The starting design is an antibody Fv, a paired set of heavy-chain and light-chain variable domains, modelled against a DUF1488 domain-containing protein from Rhodopseudomonas.

Target sequence: MTFTSGKFRGYDGDRSVVLFSMMDDYTEVPCAISSDAMDFLDGAKRTPAAQREQQFMRLRASIEQRAEHKFVHAELEGNPAGVILRSIDFR

Starting design: VH: QVQLVQSGGGVVQPRRSLRLSCAASGFTSKKGTMHWVRQAPGKGLEWVAVIELISGEKYYADSVKGRFTVSRDNSKNTLYLQMNSLRAEDTSVYYCARVEVKFDKESNGFELQVTWGQGTLVTVSS VL: QPVLTQPPSASGSPGQRVTISCSGSSSNVGNVNINWYQQLPGTAPKLLIYSNNFRPSGVPDRFSGSKSGTSASLAISGLQSEDEAVYYCAALFRNDTILYVFGGGTKLTVL

Co-folded model of the target and the binder:
Amino acid sequence: MTFTSGKFRGYDGDRSVVLFSMMDDYTEVPCAISSDAMDFLDGAKRTPAAQREQQFMRLRASIEQRAEHKFVHAELEGNPAGVILRSIDFR
Amino acid sequence: QVQLVQSGGGVVQPRRSLRLSCAASGFTSKKGTMHWVRQAPGKGLEWVAVIELISGEKYYADSVKGRFTVSRDNSKNTLYLQMNSLRAEDTSVYYCARVEVKFDKESNGFELQVTWGQGTLVTVSS
Amino acid sequence: QPVLTQPPSASGSPGQRVTISCSGSSSNVGNVNINWYQQLPGTAPKLLIYSNNFRPSGVPDRFSGSKSGTSASLAISGLQSEDEAVYYCAALFRNDTILYVFGGGTKLTVL
């Protein structure tokens, strides 16, 4: 892995995403993963909001590996520019 | 400051092989991807291959899969394209390109930087 | 295999605005980011726009990109004679593997 782990920033229920970051050396890379993507990766259905942090921590290695792969291939989006993971990123 | 210098092109007969080189200089990051992109005379751009610079994973266009191989020599900071079983339709100018995501302090955000080599002509002719 | 379709040519007069379209042959275009490249005669391509609408440092702000649904556009305002070039859209597609795809290119003539 060319990145290191950053911070878990929280579950945004209104947008149905988990917000987190990764570190590219000393620079923080903003990241998000949809709740649907986490359920797909986990083999789950409609994981309750209260369980989203635990779910993210359980899947963290897979999530971060995919985020790094998107970053390496310059698949940036959002403002600020960063990596967003959706269900299609894990098919 | 950053630069990709290509070499190794020329005229070659069908079914023969040729190796292209792409020497990188001035790059401080070891992250990102490097690509081969070709352009037949009078035609558009065609992606050929990519290598991930850290992992070494490689991906190829269907038109070259099984015939072309990307490799690199990290000690010389050089990317290679080994082209085997060449055909007339492989005649093209071949470009190497480096794609990086870099943090720009003035904009306080990540930017995409793409650096291209100068291109080298490969002609496959009897 | 995914295809990006562009008109083969476009034209405009100095000072005008011209747009160049890029559309996909499949529903997957709506899920990918579009980059735009300029290729001046006899030179290597140059990145103009990445991730649909971002402009790298050094590219004039009269170049802009947009994407809606399965279609993307490059707009050039205040057209200048040095804008005469071929313009390519490009995208990364993921399925069982990774594929980078260029559109067929649009030759822009400045009258």
């Amino acid at each position: 892995m060319t990145f290191t782990s950053g911070k878990f920033r929280g579950y945004d229920g209104d947008r149905s995403v988990v917000l987190f970051s990764m570190m590219d050396d000393y620079t923080e890379v903003p990241c998000a993963i949809s709740s649907d993507a986490m359920d797909f990766l986990d083999g789950a259905k409609r994981t309750p909001a209260a369980q989203r942090e635990q779910q993210f921590m359980r899947l963290r290695a897979s999530i971060e590996q995919r985020a790094e792969h998107k970053f390496v291939h310059a698949e940036l989006e959002g403002n600020p520019a960063g990596v967003i993971l959706r269900s299609i990123d894990f098919r | 400051q950053v630069q990709l210098v290509q070499s190794g092109g020329g005229v070659v007969q069908p079914r023969r092989s040729l190796r292209l080189s792409c020497a990188a200089s001035g790059f401080t990051s070891k992250k990102g991807t490097m690509h081969w992109v070709r352009q037949a005379p009078g035609k558009g751009l065609e992606w050929v291959a990519v290598i991930e610079l850290i992992s070494g994973e490689k991906y190829y266009a269907d038109s070259v899969k099984g015939r072309f191989t990307v490799s690199r020599d990290n000690s010389k900071n050089t990317l290679y394209l080994q082209m085997n079983s060449l055909r007339a339709e492989d005649t093209s100018v071949y470009y190497c390109a480096r794609v990086e995501v870099k943090f720009d302090k003035e904009s306080n955000g990540f930017e995409l930087q793409v650096t291209w080599g100068q291109g080298t002509l490969v002609t496959v002719s009897s | 295999q995914p295809v990006l379709t562009q008109p083969p040519s476009a034209s405009g007069s100095p000072g005008q605005r011209v747009t160049i379209s890029c559309s996909g042959s499949s529903s997957n275009v709506g899920n990918v980011n579009i980059n735009w490249y300029q290729q001046l005669p006899g030179t290597a391509p140059k990145l103009l726009i990445y991730s649909n609408n971002f402009r790298p440092s050094g590219v004039p702000d009269r170049f802009s990109g947009s994407k809606s649904g399965t279609s993307a556009s490059l707009a050039i305002s205040g057209l200048q004679s040095e804008d005469e070039a071929v313009y390519y859209c490009a995208a990364l597609f993921r399925n069982d593997t990774i594929l980078y795809v260029f559109g067929g290119g649009t030759k822009l003539t400045v009258l």

Residues are numbered sequentially along each chain, not by an antibody scheme. Both chains gather around a target helix carrying H69, V72 and H73 and the loop that follows it. The heavy chain also reaches target T2, D24, D25, T27 and V29. All structures and outcomes here are computed, and none has been verified by experiment. Each trial makes one mutation in the reference, the best design so far.

## Trial 1: heavy-chain E52D

Predicted affinity for the target after heavy-chain E52D is sharply reduced. In CDR-H2, E52 hydrogen-bonds to target H69 and H73 and rests against V72 and H73. Aspartate keeps the charge but is one carbon shorter, so it probably cannot reach the histidines. The variant cannot be placed reliably on the target.

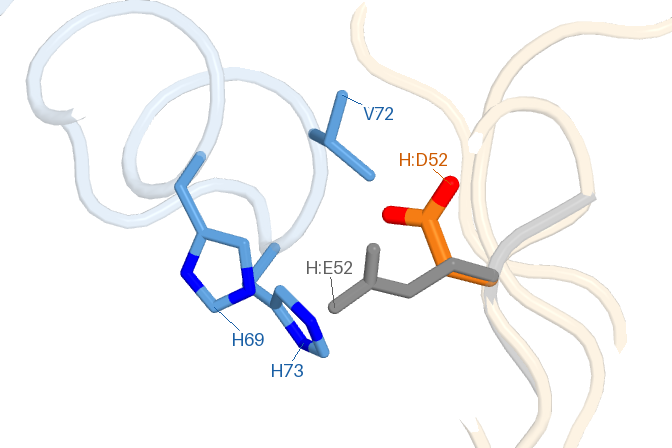
Heavy-chain E52D laid onto the reference pose, with the old side chain gray, the new one orange and target H69, V72 and H73 blue. In every panel, a dashed line is a polar contact in that particular model; a bond that most other predictions lack is treated as absent in the text.

## Trial 2: heavy-chain I54V

In this binder, heavy-chain I54V is predicted to leave binding about the same. I54, in CDR-H2, lies against target T2, whereas the smaller valine only grazes M1. That contact with the target's N-terminus seems to contribute little. The reference keeps isoleucine.

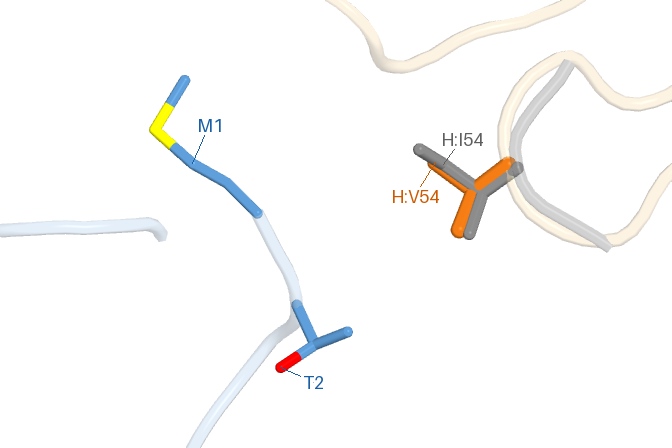
Heavy-chain I54V with target M1 and T2.

## Trial 3: light-chain L92H

The light-chain L92H variant has weaker modelled binding than the reference. L92, in CDR-L3, sits against target H73 and E75. Histidine keeps these contacts and adds a hydrogen bond to E75, but light-chain R94 loses its salt bridge to that glutamate. The new bond may come at the expense of a more useful one.

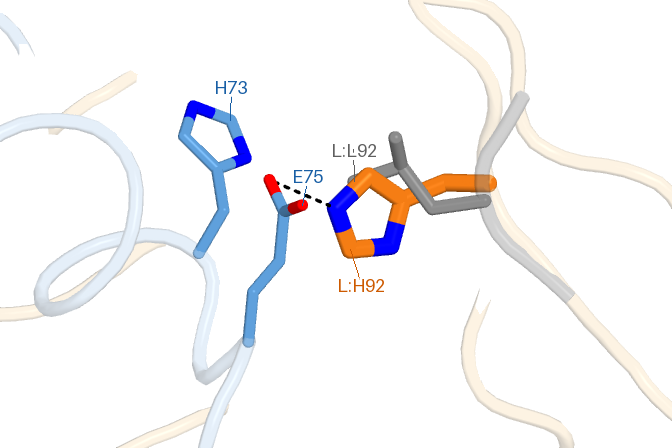
Light-chain L92H with target H73 and E75.

## Trial 4: light-chain L92K

Carrying light-chain L92K, the binder is expected to attach far less firmly. Lysine might seem a natural partner for target E75, yet no dependable binding arrangement emerges. Together with the histidine result, this suggests that the space beside H73 and E75 suits a nonpolar side chain.

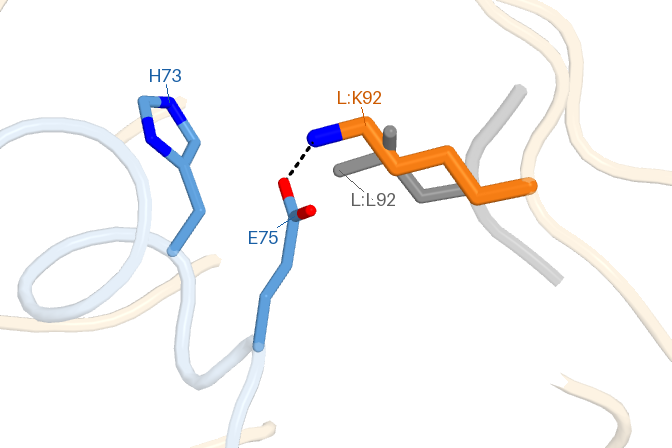
Light-chain L92K with target H73 and E75.

## Trial 5: heavy-chain K31Q

The computed effect of heavy-chain K31Q on binding is strongly negative. K31, in CDR-H1, touches target T2 and forms salt bridges with D24 and D25. Glutamine is polar but neutral, and the variant's position on the target becomes uncertain. The acidic patch probably needs a positive partner.

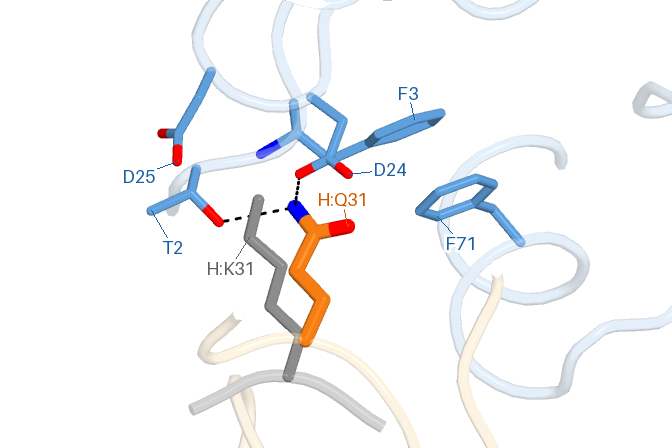
Heavy-chain K31Q with target T2, D24 and D25.

## Trial 6: light-chain Y100Q

Checked in silico, light-chain Y100Q looks like a downgrade. Y100, in CDR-L3, both leans on target H73 and hydrogen-bonds to it. Glutamine can form hydrogen bonds but lacks the broad ring, which may be why the model finds no convincing fit.

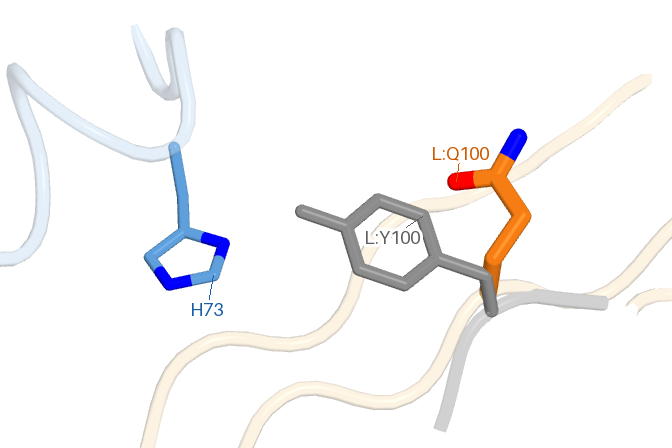
Light-chain Y100Q laid onto the reference pose, with target H73.

## Trial 7: heavy-chain K31L

Predicted affinity after heavy-chain K31L is reduced. Leucine offers a nonpolar surface like lysine's stem, but cannot pair with target D24 and D25. The complex is again poorly defined, consistent with a need for the charge.

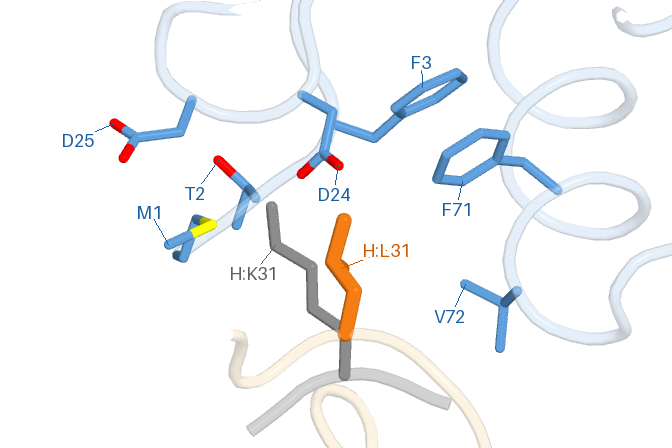
Heavy-chain K31L with target T2, D24 and D25.

## Trial 8: heavy-chain L112Y

In the model, heavy-chain L112Y greatly reduces binding. L112, in CDR-H3, meets the small target residue A74 just past the helix. Tyrosine may be too bulky here, though without a trustworthy structure of the complex, crowding remains a guess.

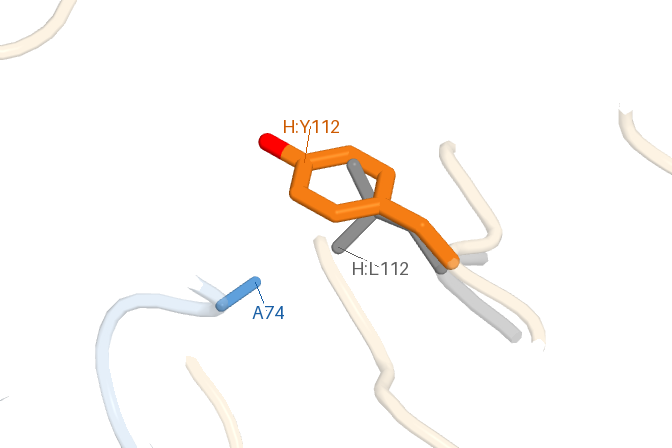
Heavy-chain L112Y with target A74.

## Trial 9: light-chain I98H

For the light-chain I98H variant, predicted binding is weaker than that of the reference. I98, in CDR-L3, presents a branched, nonpolar surface to target H73. The flat, polar histidine may be a poor substitute, but the variant's placement is too uncertain to show why.

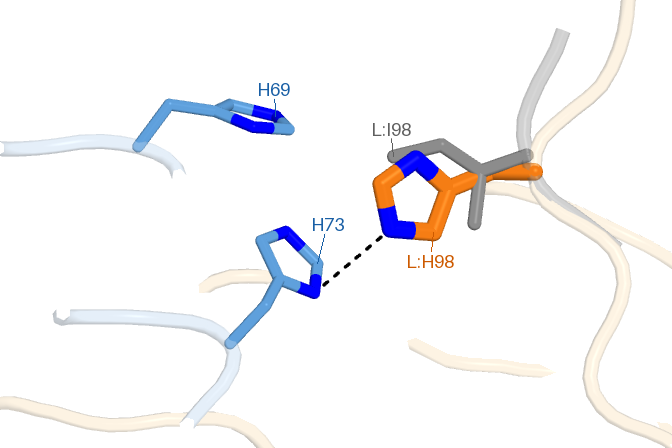
Light-chain I98H with target H69 and H73.

## Trial 10: light-chain Y100I

With light-chain Y100I, the binder is expected to hold the target less firmly. Isoleucine has neither tyrosine's ring nor a group that can hydrogen-bond to target H73, and no clear binding mode appears. As glutamine also falls short, tyrosine's combination of the two may be what matters.

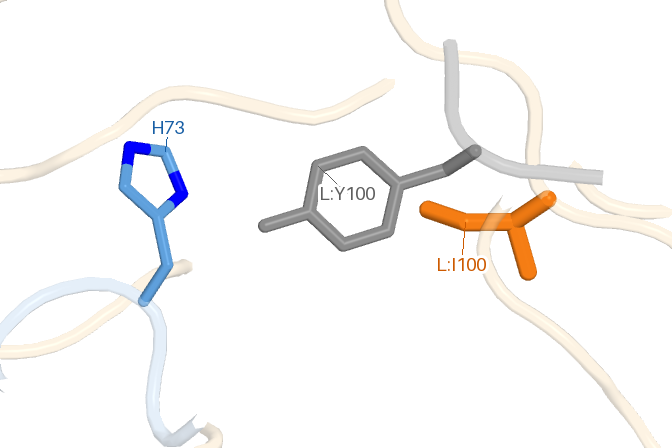
Light-chain Y100I with target H73.

## Trial 11: light-chain N33L

The predicted effect of light-chain N33L on binding is positive. N33, in CDR-L1, hydrogen-bonds to the backbone of target L76. Leucine gives up that bond and nestles against E75 and E77, while heavy-chain F110 gains contact with target P30. Even acidic residues have nonpolar stems, and covering them plausibly outweighs the lost bond. This variant becomes the reference.

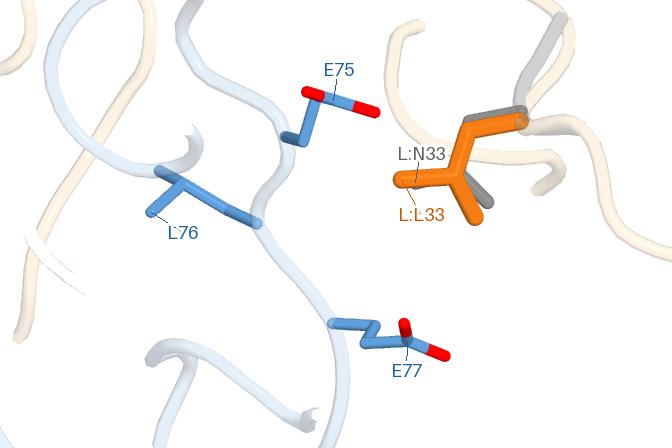
Light-chain N33L with target E75, L76 and E77.

## Trial 12: heavy-chain T33A

By computation, heavy-chain T33A looks like a step down. T33, in CDR-H1, fits against target V72 and H73, which alanine only brushes. Other contacts go too: heavy-chain E52 with V72, light-chain L92 with E75, and light-chain R94 with R66. Threonine's extra bulk may help seat the helix against both chains.

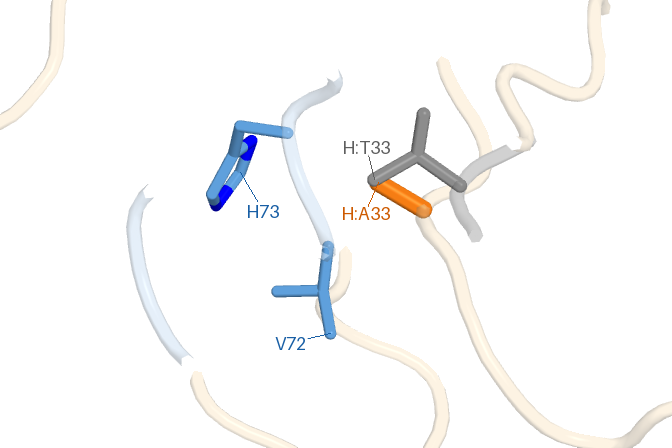
Heavy-chain T33A with target V72 and H73.

## Trial 13: light-chain Y100I

Modelled affinity after light-chain Y100I, now alongside light-chain L33, is reduced. Where tyrosine touches and hydrogen-bonds to target H73, isoleucine makes no consistent contact with the target. Heavy-chain F110 also loses P30. A nonpolar side chain alone apparently cannot do tyrosine's job.

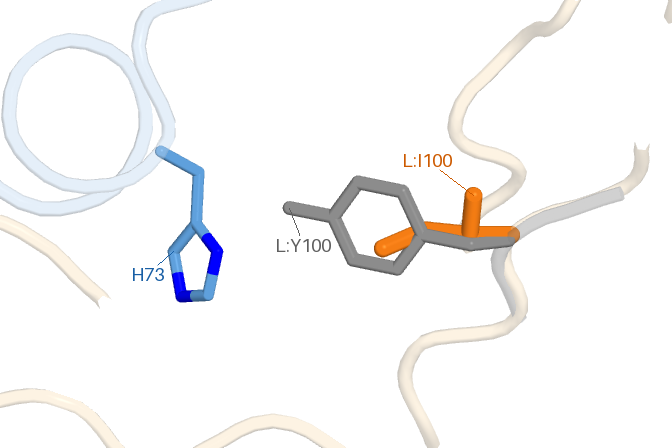
Light-chain Y100I with target H73.

## Trial 14: heavy-chain K31N

Heavy-chain K31N is predicted to weaken binding severely. In the current reference, K31 lies against target D24 and forms a salt bridge with it. The short, neutral asparagine cannot make that bridge, and the model cannot settle on a complex. Loss of charge is common to every replacement tried here, making it the likely cause.

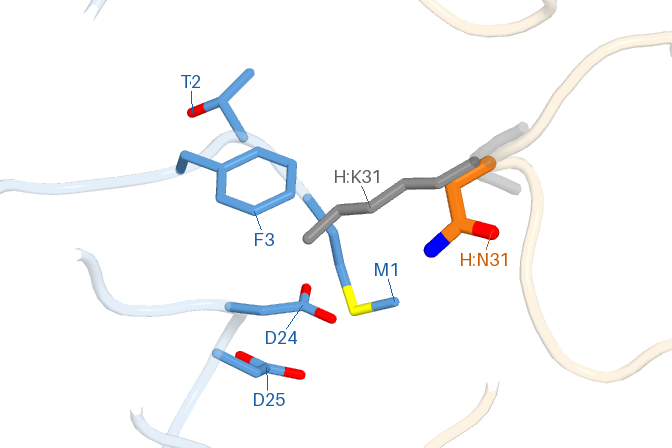
Heavy-chain K31N laid onto the reference pose, with target T2, D24 and D25.

## Trial 15: light-chain I98H

Retested alongside light-chain L33, the light-chain I98H variant has weaker computed binding than the reference. Histidine retains isoleucine's contact with target H73 and also touches and hydrogen-bonds to H69, while heavy-chain F110 loses P30. The local contacts do not explain the decline, a reminder that an added hydrogen bond need not help.

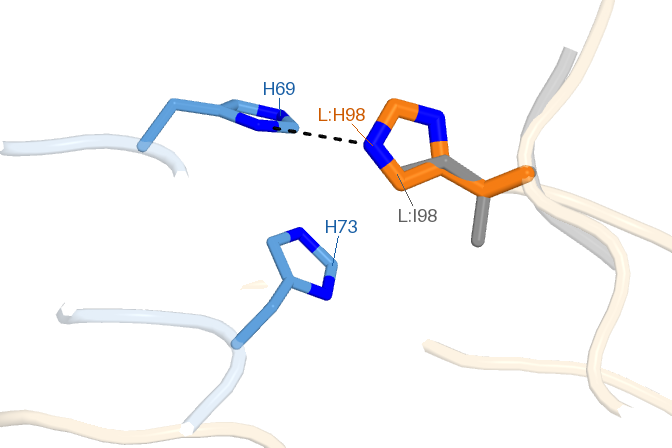
Light-chain I98H with target H69 and H73.

## Trial 16: light-chain F54Y

Carrying light-chain F54Y, the binder is predicted to attach more firmly. F54, in CDR-L2, only skims target G78. Tyrosine settles against E77 and A81 and hydrogen-bonds to the G78 backbone, so its added hydroxyl probably anchors the ring to this loop. Elsewhere, heavy-chain I54 gains contact with T2, and light-chain I98 with H69. This variant becomes the reference.

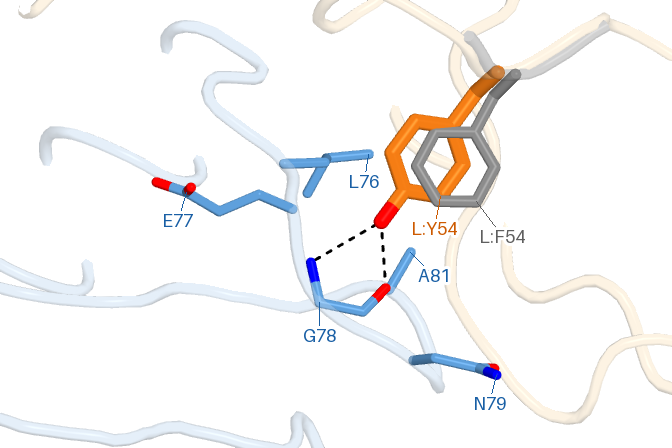
Light-chain F54Y with target E77, G78 and A81.

## Trial 17: heavy-chain E52D

The modelled effect of heavy-chain E52D on this reference is strongly negative. Aspartate loses glutamate's hydrogen bonds to target H69 and H73 and scarcely reaches V72 and H73. Heavy-chain T33 also loses contact with V72. With the charge unchanged, reach is the likely problem.

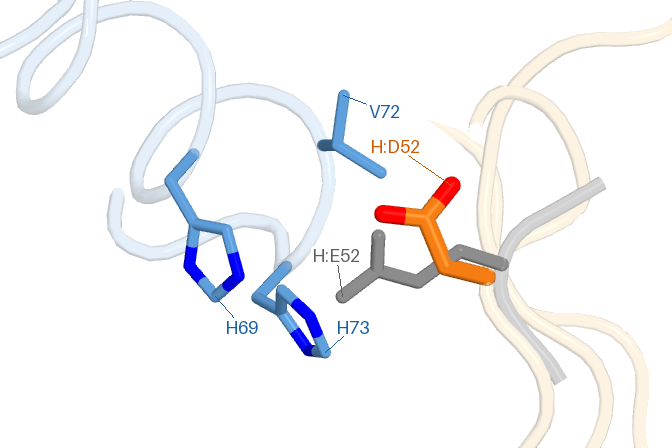
Heavy-chain E52D with target H69, V72 and H73.

## The resulting design

The best design carries light-chain N33L and F54Y, and its predicted binding is far better than that of the start, with a confidently modelled interface.

Final design: VH: QVQLVQSGGGVVQPRRSLRLSCAASGFTSKKGTMHWVRQAPGKGLEWVAVIELISGEKYYADSVKGRFTVSRDNSKNTLYLQMNSLRAEDTSVYYCARVEVKFDKESNGFELQVTWGQGTLVTVSS VL: QPVLTQPPSASGSPGQRVTISCSGSSSNVGNVLINWYQQLPGTAPKLLIYSNNYRPSGVPDRFSGSKSGTSASLAISGLQSEDEAVYYCAALFRNDTILYVFGGGTKLTVL

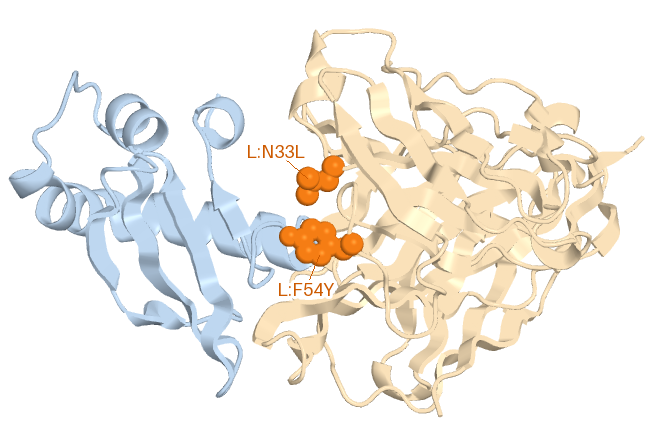
The whole final complex, with the target pale blue, the binder pale orange and the side chains that differ from the start as orange spheres.

The predictions favor a close fit around the target helix, especially H73. Heavy-chain position 52 needs glutamate's reach to bond with H69 and H73, and heavy-chain 33 does better with threonine than alanine. The light chain completes the fit with nonpolar L92 and I98 and the ring and hydroxyl of Y100. Nearby, light-chain R94 pairs with target E75, and heavy-chain L112 covers A74.

Beyond the helix, the predictions favor a positive charge at heavy-chain 31, facing target D24 and D25. Along the target loop from E75 to A81, they favor leucine at light-chain 33 for packing and tyrosine at light-chain 54 for a backbone hydrogen bond. Heavy-chain V101, F103 and F110 supply nonpolar contact across target T27, V29, P30, F71 and L76, though these binder positions remain untested. Heavy-chain 54 tolerates isoleucine or valine.

The changes to avoid are shortening heavy-chain E52 or T33, neutralizing heavy-chain K31, putting tyrosine at heavy-chain 112, removing the ring of light-chain Y100, and placing polar or charged side chains at light-chain 92 or histidine at light-chain 98.